# Recognition of a DUF2218 Protein by a Nanobody

A surface rich in charged and polar groups is difficult to recognize, because a binder must compensate for the water it displaces. This site on a bacterial DUF2218 domain-containing protein posed that problem, with glutamates, arginines and histidines along a helical face and an adjoining loop.

Target sequence: MTTVRADVRTDTPARWAKQLASHLGRKLTQEETPSGPQVVMDGEHGSARCLMDTTRPDVLRLEVEGSSPEVAERLTHVVGSHLERFGQKAGLVVEWHTP

Starting nanobody sequence: QVQLVETGGGLVQPGGSLRLSCTASGFTVENSSMNWVRQAPGKGLEWLSGITIIGGRIYYADSVKGRFTISRDNAKNTLYLQMNSLQPDDTAVYFCAKIGGYFDGGGYIIEGTGYWGQGTQVTVSS

Predicted complex (target, then binder):
């Protein structure tokens, strides 16, 4: 299991999470959790999930857990690129760290 | 404010070499997926090479494998692309990108959104 996390500073974490999960849910499985929406990517080479944690008012926490480093990296690309696309004018920056 | 600035492009003869640099500000290259992408005249974007976040793994498109070498200097917050054995069909605008796309199971899918530099022109001609 491989886990990486990004804390994205924003005044509207729930809005970004909703937009991101709704968009990605067209191809990925979308789920709700007590901490916020989650998307799941399943494929031949493994599975990964990304929790979009909105429990803090000024941070969107993205937490990716994958069955391998390769599938985790794939989901970090998908999640990060879409969020930065949506939030480019707002200056959103996604940086990933090992927890 | 995120910025990516590419330098090092120019005119080179077939068989020649160039090194491209991409200096980043507003984020750290070490904690981001960093990629080189090019656009030849009248063509779409072509992903060339990237360094992953997890494990710092390096990948190349088949079209450039063995000729191009990606690297980074985390202290200078700079990404490099060493290009050797250049041919006329390598003529393109070369971009560095923070992410710049996503994987869809079989390959890298390039999107024109996200954080990209303005590009540097590479022209390979006699």
């Amino acid at each position: 299991m491989t886990t990486v996390r990004a804390d994205v500073r924003t005044d509207t974490p729930a809005r970004w999470a909703k937009q991101l999960a709704s968009h990605l849910g067209r191809k990925l499985t979308q789920e709700e959790t007590p901490s916020g929406p989650q998307v799941v990517m399943d494929g031949e080479h493994g599975s990964a999930r990304c929790l979009m944690d909105t429990t803090r008012p000024d941070v969107l926490r993205l937490e990716v857990e994958g069955s391998s480093p390769e599938v985790a990296e794939r989901l970090t690309h998908v999640v990060g690129s879409h969020l930065e696309r949506f939030g480019q004018k707002a200056g959103l920056v996604v940086e990933w760290h090992t927890p | 404010q995120v910025q990516l600035v590419e330098t090092g492009g120019g005119l080179v003869q077939p068989g020649g070499s160039l090194r491209l640099s991409c200096t980043a500000s507003g984020f750290t290259v070490e904690n981001s997926s960093m990629n080189w992408v090019r656009q030849a005249p009248g063509k779409g974007l072509e992903w060339l090479s990237g360094i992953t976040i997890i494990g710092g793994r390096i990948y190349y498109a088949d079209s450039v494998k063995g000729r191009f070498t990606i690297s980074r200097d985390n202290a200078k917050n700079t990404l490099y692309l060493q290009m050797n054995s250049l041919q006329p069909d390598d003529t393109a605008v070369y971009f560095c990108a923070k992410i710049g796309g996503y994987f869809d199971g079989g390959g890298y899918i390039i999107e024109g959104t996200g954080y990209w530099g303005q590009g540097t022109q590479v022209t390979v001609s006699s």

All structures and binding outcomes were computed predictions, not measurements. Each mutant was made from, and compared with, the best design so far, called the reference. Substituted residues always belong to the nanobody, and numbering is sequential along each chain rather than by an antibody scheme.

## Aspartate for Ile53, phenylalanine for Lys98

The first mutant had aspartate in place of Ile53 (CDR2) and phenylalanine in place of Lys98 (CDR3). Ile53 had touched target Trp96 and made a backbone hydrogen bond to Glu73; Lys98 had paired with target Glu84 and hydrogen-bonded to the Val94 backbone. For this pair, predicted binding was far lower. No reliable pose emerged. Either a charge beside tryptophan or the lost salt bridge could have been responsible.

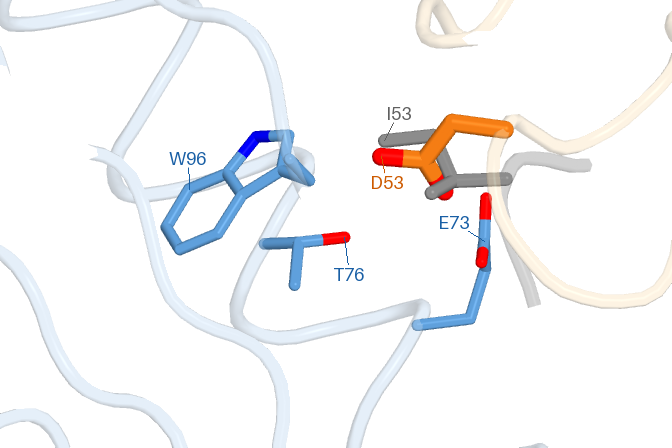
Aspartate in place of Ile53, overlaid on the earlier pose near target Glu73, Thr76 and Trp96 (old side chain gray, new orange, target blue). Only one of the repeated predictions is pictured each time, with dashes for its possible hydrogen bonds; the discussion ignores those that don't recur across predictions.

## Aspartate for Glu111, methionine for Thr113

CDR3 received aspartate in place of Glu111, which had no consistent contact, and methionine in place of Thr113, which touched target Arg85. The modeled complex suggested tighter binding, and this mutant became the reference. Asp111 found no partner, whereas Met113 lay across target Ser81, His82 and Arg85. That broader packing may have helped, although neither substitution was tested alone.

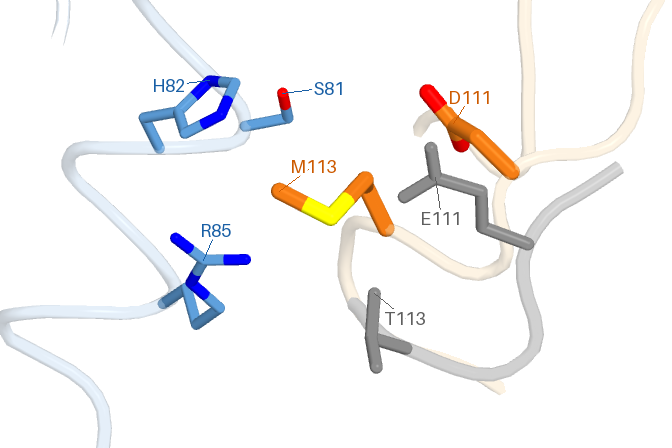
Methionine in place of Thr113 and aspartate in place of Glu111, with the old binder overlaid on the new pose near target Ser81, His82 and Arg85.

## Threonine for Tyr115

Threonine in place of Tyr115 removed a CDR3 ring that rested on target Glu84 and hydrogen-bonded to the Leu92 backbone. The computed verdict was strongly detrimental. The nanobody could not be placed with confidence; threonine was probably too short to serve either role.

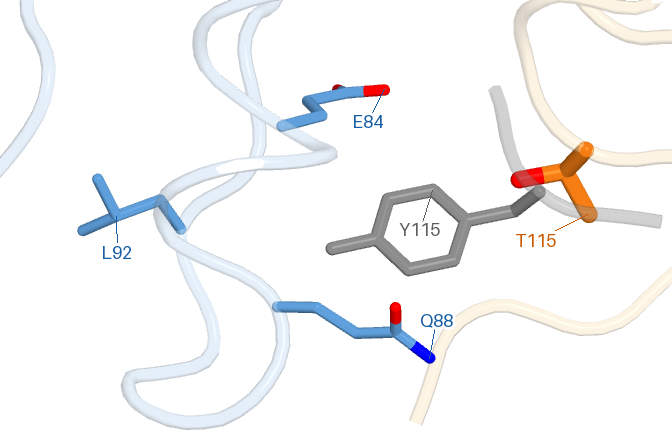
Threonine in place of Tyr115, with target Glu84, Gln88 and Leu92.

## Asparagine for Gly114

Asparagine in place of Gly114 added a side chain where CDR3 only grazed target Ser81 and Glu84. Against the reference, it sharply lowered predicted affinity. Asn114 met target Glu84 and formed hydrogen bonds with Ser81 and Gln88, but nanobody Tyr102 lost target Arg74 and His77, and Met113 lost target Ser81. Glycine's small size or backbone freedom probably let the loop settle.

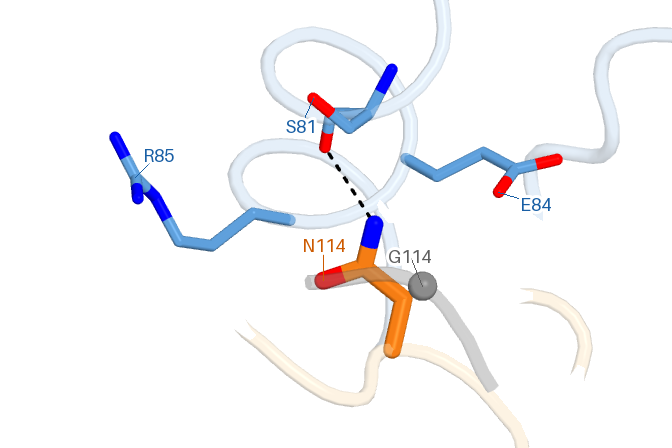
Asparagine in place of Gly114, with target Ser81, Glu84 and Arg85.

## Histidine for Met113

Histidine in place of Met113 exchanged the chain spanning target Ser81, His82 and Arg85 for a polar ring. For this mutant, expected binding was lower. His113 engaged only Arg85, adding a hydrogen bond, and nanobody Tyr102 left target Arg74. The rigid ring may have fitted this surface awkwardly.

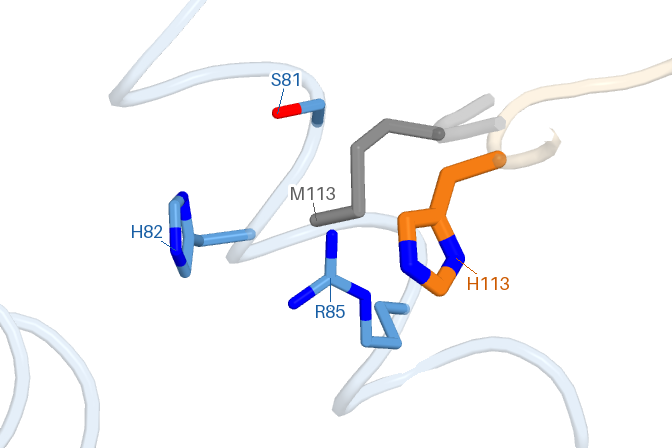
Histidine in place of Met113, with target Ser81, His82 and Arg85.

## Alanine for Ser33, isoleucine for Met113

Alanine in place of Ser33 (CDR1), a hydrogen-bond partner of target His77, accompanied isoleucine in place of Met113, which covered target Ser81, His82 and Arg85. The model indicated much looser binding. Ala33 touched His77 without the bond, Ile113 missed His82, and nanobody Tyr102 lost His77. The missing hydroxyl and the branched side chain were both plausible causes.

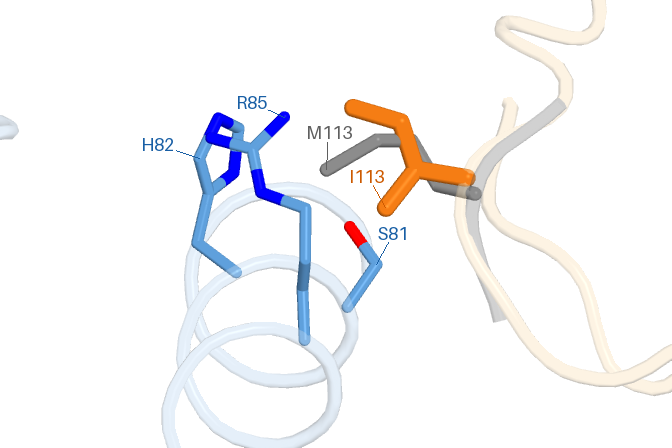
Isoleucine in place of Met113, with target Ser81, His82 and Arg85.

## Valine for Ile53

Valine in place of Ile53 trimmed one carbon from the residue contacting target Glu73 and Trp96. The substitution was predicted to be beneficial and was carried forward. Val53 kept both the backbone hydrogen bond and the packing, so the contacts did not explain the gain; an easier fit was one possibility.

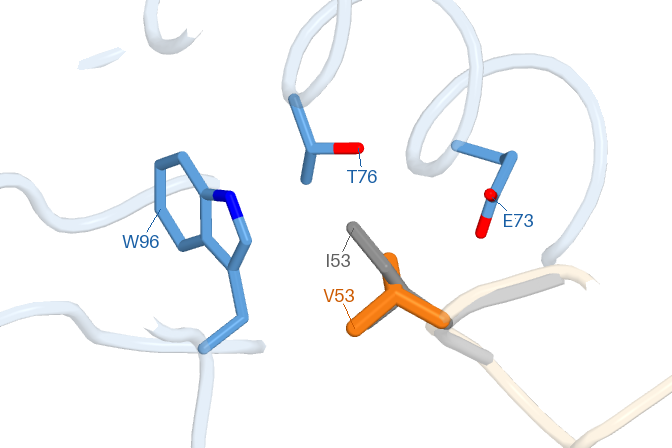
Valine in place of Ile53, with target Glu73, Thr76 and Trp96.

## Serine for Asp104

Serine in place of Asp104 removed a CDR3 charge with no regular target partner. Predicted affinity stayed near baseline, and the reference was retained. Ser104 was equally unengaged, suggesting a peripheral position, although nanobody Val2 lost contact with target Val93.

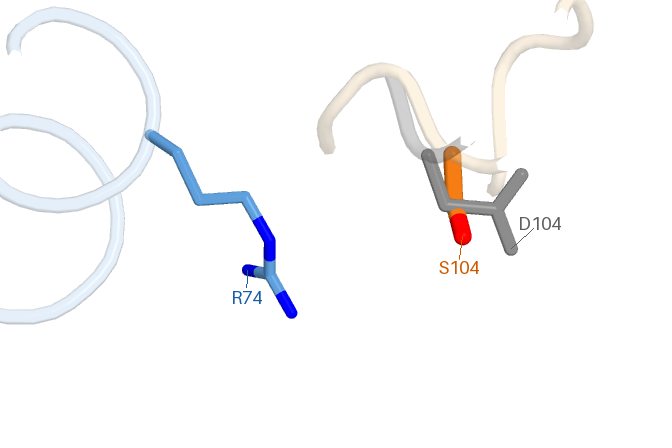
Serine in place of Asp104, with target Arg74.

## Tyrosine for Ile54, arginine for Asp104

This mutant combined tyrosine in place of Ile54 (CDR2) with arginine in place of the unengaged Asp104. Ile54 had nestled among target Thr2, Val4, Pro69, Ala72 and Glu73, its backbone hydrogen-bonded to Glu73. For the pair, computed binding was far lower, with no dependable pose. Tyrosine may have overfilled that niche, though arginine's effect could not be separated.

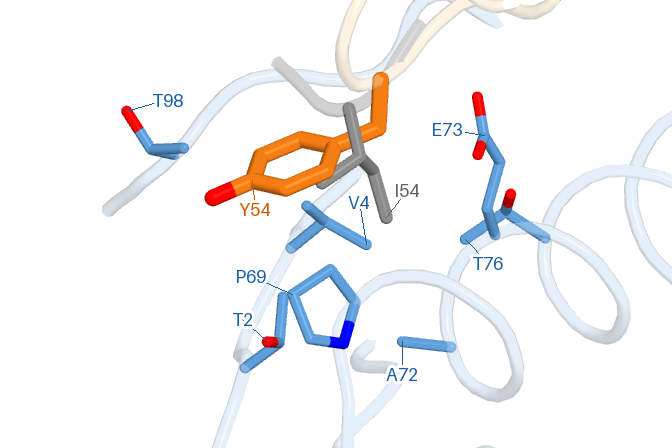
Tyrosine in place of Ile54, with target residues including Thr2, Val4, Pro69, Ala72 and Glu73.

## Tyrosine for Asp104, arginine for Tyr115

Tyrosine in place of the partnerless Asp104 came with arginine in place of Tyr115, which contacted target Glu84 and Leu92. The modeled complex suggested greatly weakened binding. Tyr104 reached target Arg74 and nanobody Val53 packed against Glu73, but Arg115 only skimmed the surface, and nanobody Val2 and Phe27 lost target Val93 and Glu95. Removing the ring at 115 may have loosened the hold on the target loop.

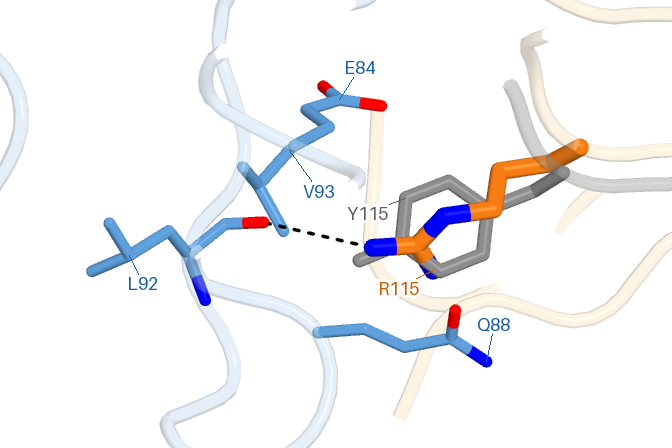
Arginine in place of Tyr115, with target Glu84, Gln88, Leu92 and Val93.

## Serine for Glu30

Serine in place of Glu30 altered a CDR1 residue without lasting target contact. The predicted effect was beneficial, and this mutant became the reference. Ser30 also stayed free, but neighboring Asn31 gained a hydrogen bond to target Glu95 and left His97, while nanobody Thr28 lost its side-chain bond to Glu95. Reduced repulsion from that glutamate may have contributed.

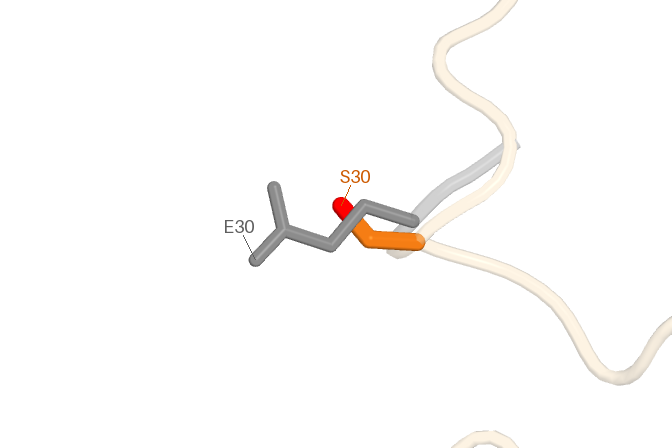
Serine in place of Glu30, with no target residue near enough to show.

## Phenylalanine for Asn31, serine for Met113

Phenylalanine in place of Asn31, which hydrogen-bonded to target Glu95 and Trp96, was paired with serine in place of Met113, which spanned target Ser81, His82 and Arg85. Relative to the reference, predicted affinity hardly moved, and neither was kept. Phe31 preserved the backbone bond to Trp96 and lay against target Glu95 and His97, while Ser113 made only glancing contact. A gain may have offset a loss, or both positions were tolerant.

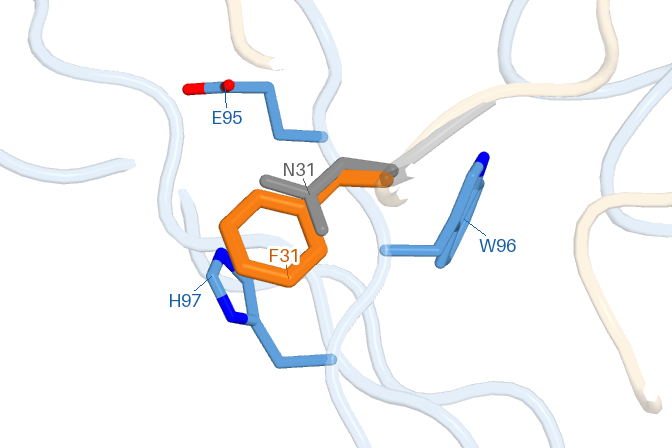
Phenylalanine in place of Asn31, with target Glu95, Trp96 and His97.

## Asparagine for Thr28 and Asp111

Asparagine was put in place of both Thr28, whose backbone bonded to target Glu95, and Asp111, which by now hydrogen-bonded to target His77. For this mutant, predicted binding was steady, and the reference stood. Asn28 kept the backbone bond. Asn111 lost His77, but the backbone of nanobody Gly101 bonded to it instead, perhaps compensating along with extra CDR3 packing.

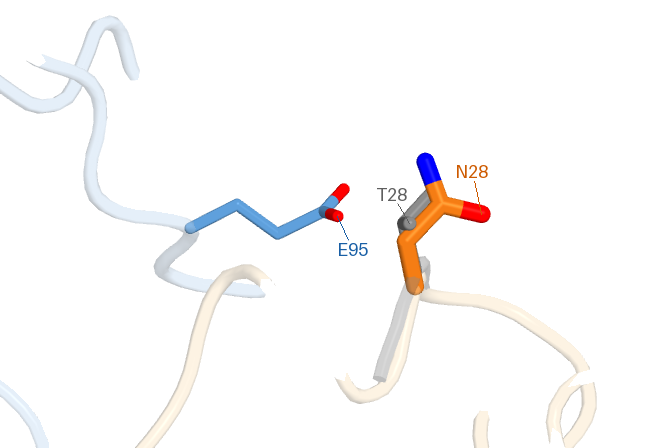
Asparagine in place of Thr28, with target Glu95.

## Proline for Thr52

Proline in place of Thr52 changed a CDR2 residue resting on target Glu73. The model pointed to looser binding. Pro52 still touched Glu73 and nanobody Gly101 bonded to target His77, but the salt bridge from nanobody Arg57 to target Glu70 disappeared. Replacing threonine may have shifted CDR2.

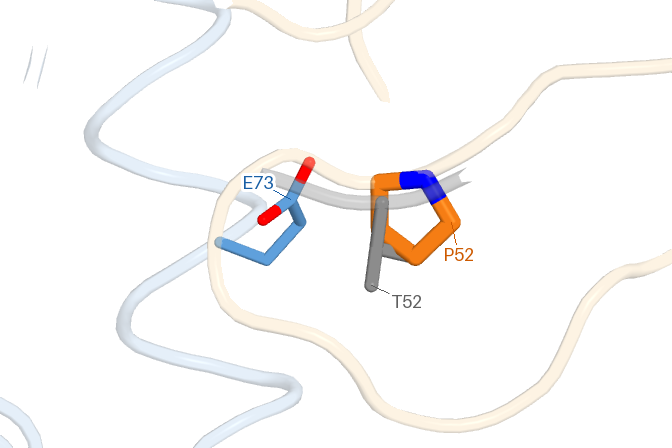
Proline in place of Thr52, with target Glu73.

## Asparagine for Tyr115

Asparagine in place of Tyr115 replaced a ring whose one steady contact in this reference was target Glu84. The computed effect was detrimental. Asn115 scarcely reached Glu84, again suggesting that the broad aromatic face mattered.

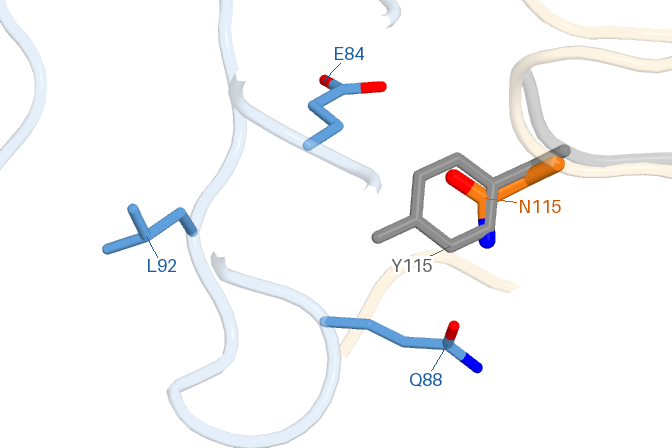
Asparagine in place of Tyr115, with target Glu84, Gln88 and Leu92.

## Serine for Asp104, revisited

Serine in place of Asp104, still without a target partner, was tried in the newer reference. Expected affinity remained about at baseline, and aspartate was retained. Ser104 formed no stable contact, consistent with a minor role.

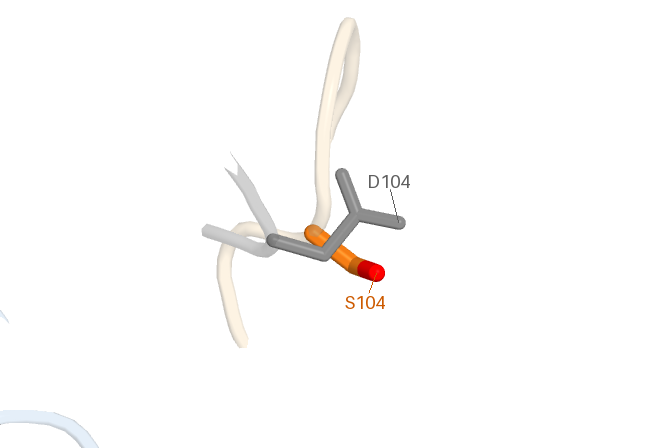
Serine in place of Asp104, with no target residue within drawing range.

## Histidine for Val53 and Arg57

CDR2 received histidine in place of both Val53, which contacted target Glu73 and Trp96, and Arg57, the partner of target Glu70. For this pair, predicted binding was lower. His53 added a hydrogen bond to target Thr76, and the CDR3 backbone gained bonds to target Arg74 and His77, but His57 was unengaged. The lost salt bridge or crowding at 53 probably outweighed these additions.

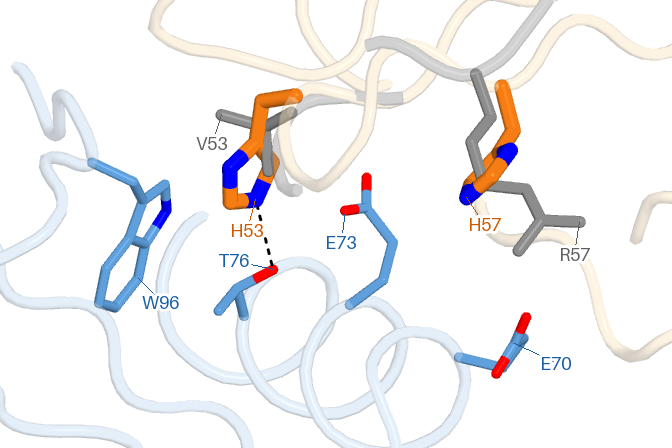
Histidine in place of Val53 and Arg57, with target Glu70, Glu73, Thr76 and Trp96.

## Valine for Phe27, lysine for Thr52

Valine in place of Phe27 (CDR1), which touched target Glu95, accompanied lysine in place of Thr52, beside target Glu73. The modeled complex suggested far looser binding. Val27 touched target Val93 and Glu95, and Lys52 met Glu73 without forming a salt bridge. Nanobody Asn31 and Arg57 lost their bonds to target Glu95 and Glu70, so both loops may have been disturbed.

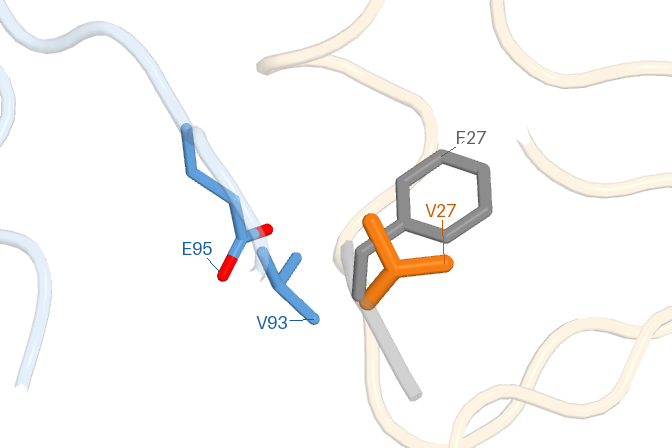
Valine in place of Phe27, with target Val93 and Glu95.

## Tyrosine for Val53

Tyrosine in place of Val53 enlarged the residue contacting target Glu73 and Trp96. The predicted verdict was strongly detrimental. Tyr53 touched both and hydrogen-bonded to target Thr76, and CDR3 gained backbone bonds. However, the backbone bond to Glu73 vanished, as did the salt bridge of nanobody Arg57. The bulky ring probably displaced CDR2.

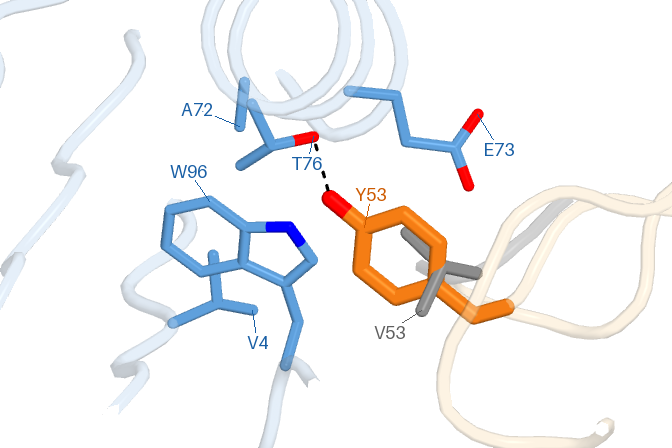
Tyrosine in place of Val53, with target Val4, Ala72, Glu73, Thr76 and Trp96.

## The design with Ser30, Val53, Asp111 and Met113

The best design carried serine in place of Glu30, valine in place of Ile53, aspartate in place of Glu111 and methionine in place of Thr113. Its predicted binding was far better than that of the starting nanobody, and its interface was modeled with confidence.

Final sequence: QVQLVETGGGLVQPGGSLRLSCTASGFTVSNSSMNWVRQAPGKGLEWLSGITVIGGRIYYADSVKGRFTISRDNAKNTLYLQMNSLQPDDTAVYFCAKIGGYFDGGGYIIDGMGYWGQGTQVTVSS

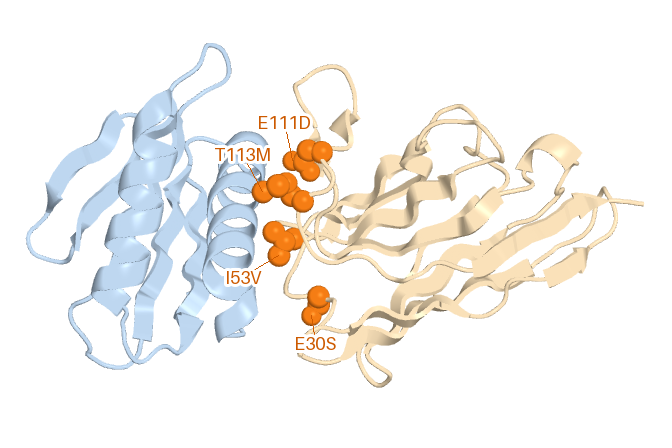
The final complex, with the target pale blue, the nanobody pale orange and the substituted side chains as orange spheres.

## What the target asked of a binder

The predictions favored a compact CDR2: threonine at 52, a small aliphatic residue at 53 against target Trp96, isoleucine at 54 in the niche around target Val4 and Ala72, and arginine at 57 opposite target Glu70. In CDR1 they favored neutral serine over glutamate at 30, with backbone bonds from positions 28 and 31 to target Glu95 and Trp96.

In CDR3, the preferred arrangement set Lys98 and Tyr115 against target Glu84, kept glycine at 114 and laid flexible Met113 along the helix, while 104 tolerated serine. The evidence for Ile54 and Lys98 came only from double mutants, and Met113 was dispensable in one pairing.

The predictions disfavored rings at 53, asparagine at 114, histidine at 113, and every replacement tried for Thr52 or Tyr115. New hydrogen bonds generally did not repay the loss of established packing or salt bridges.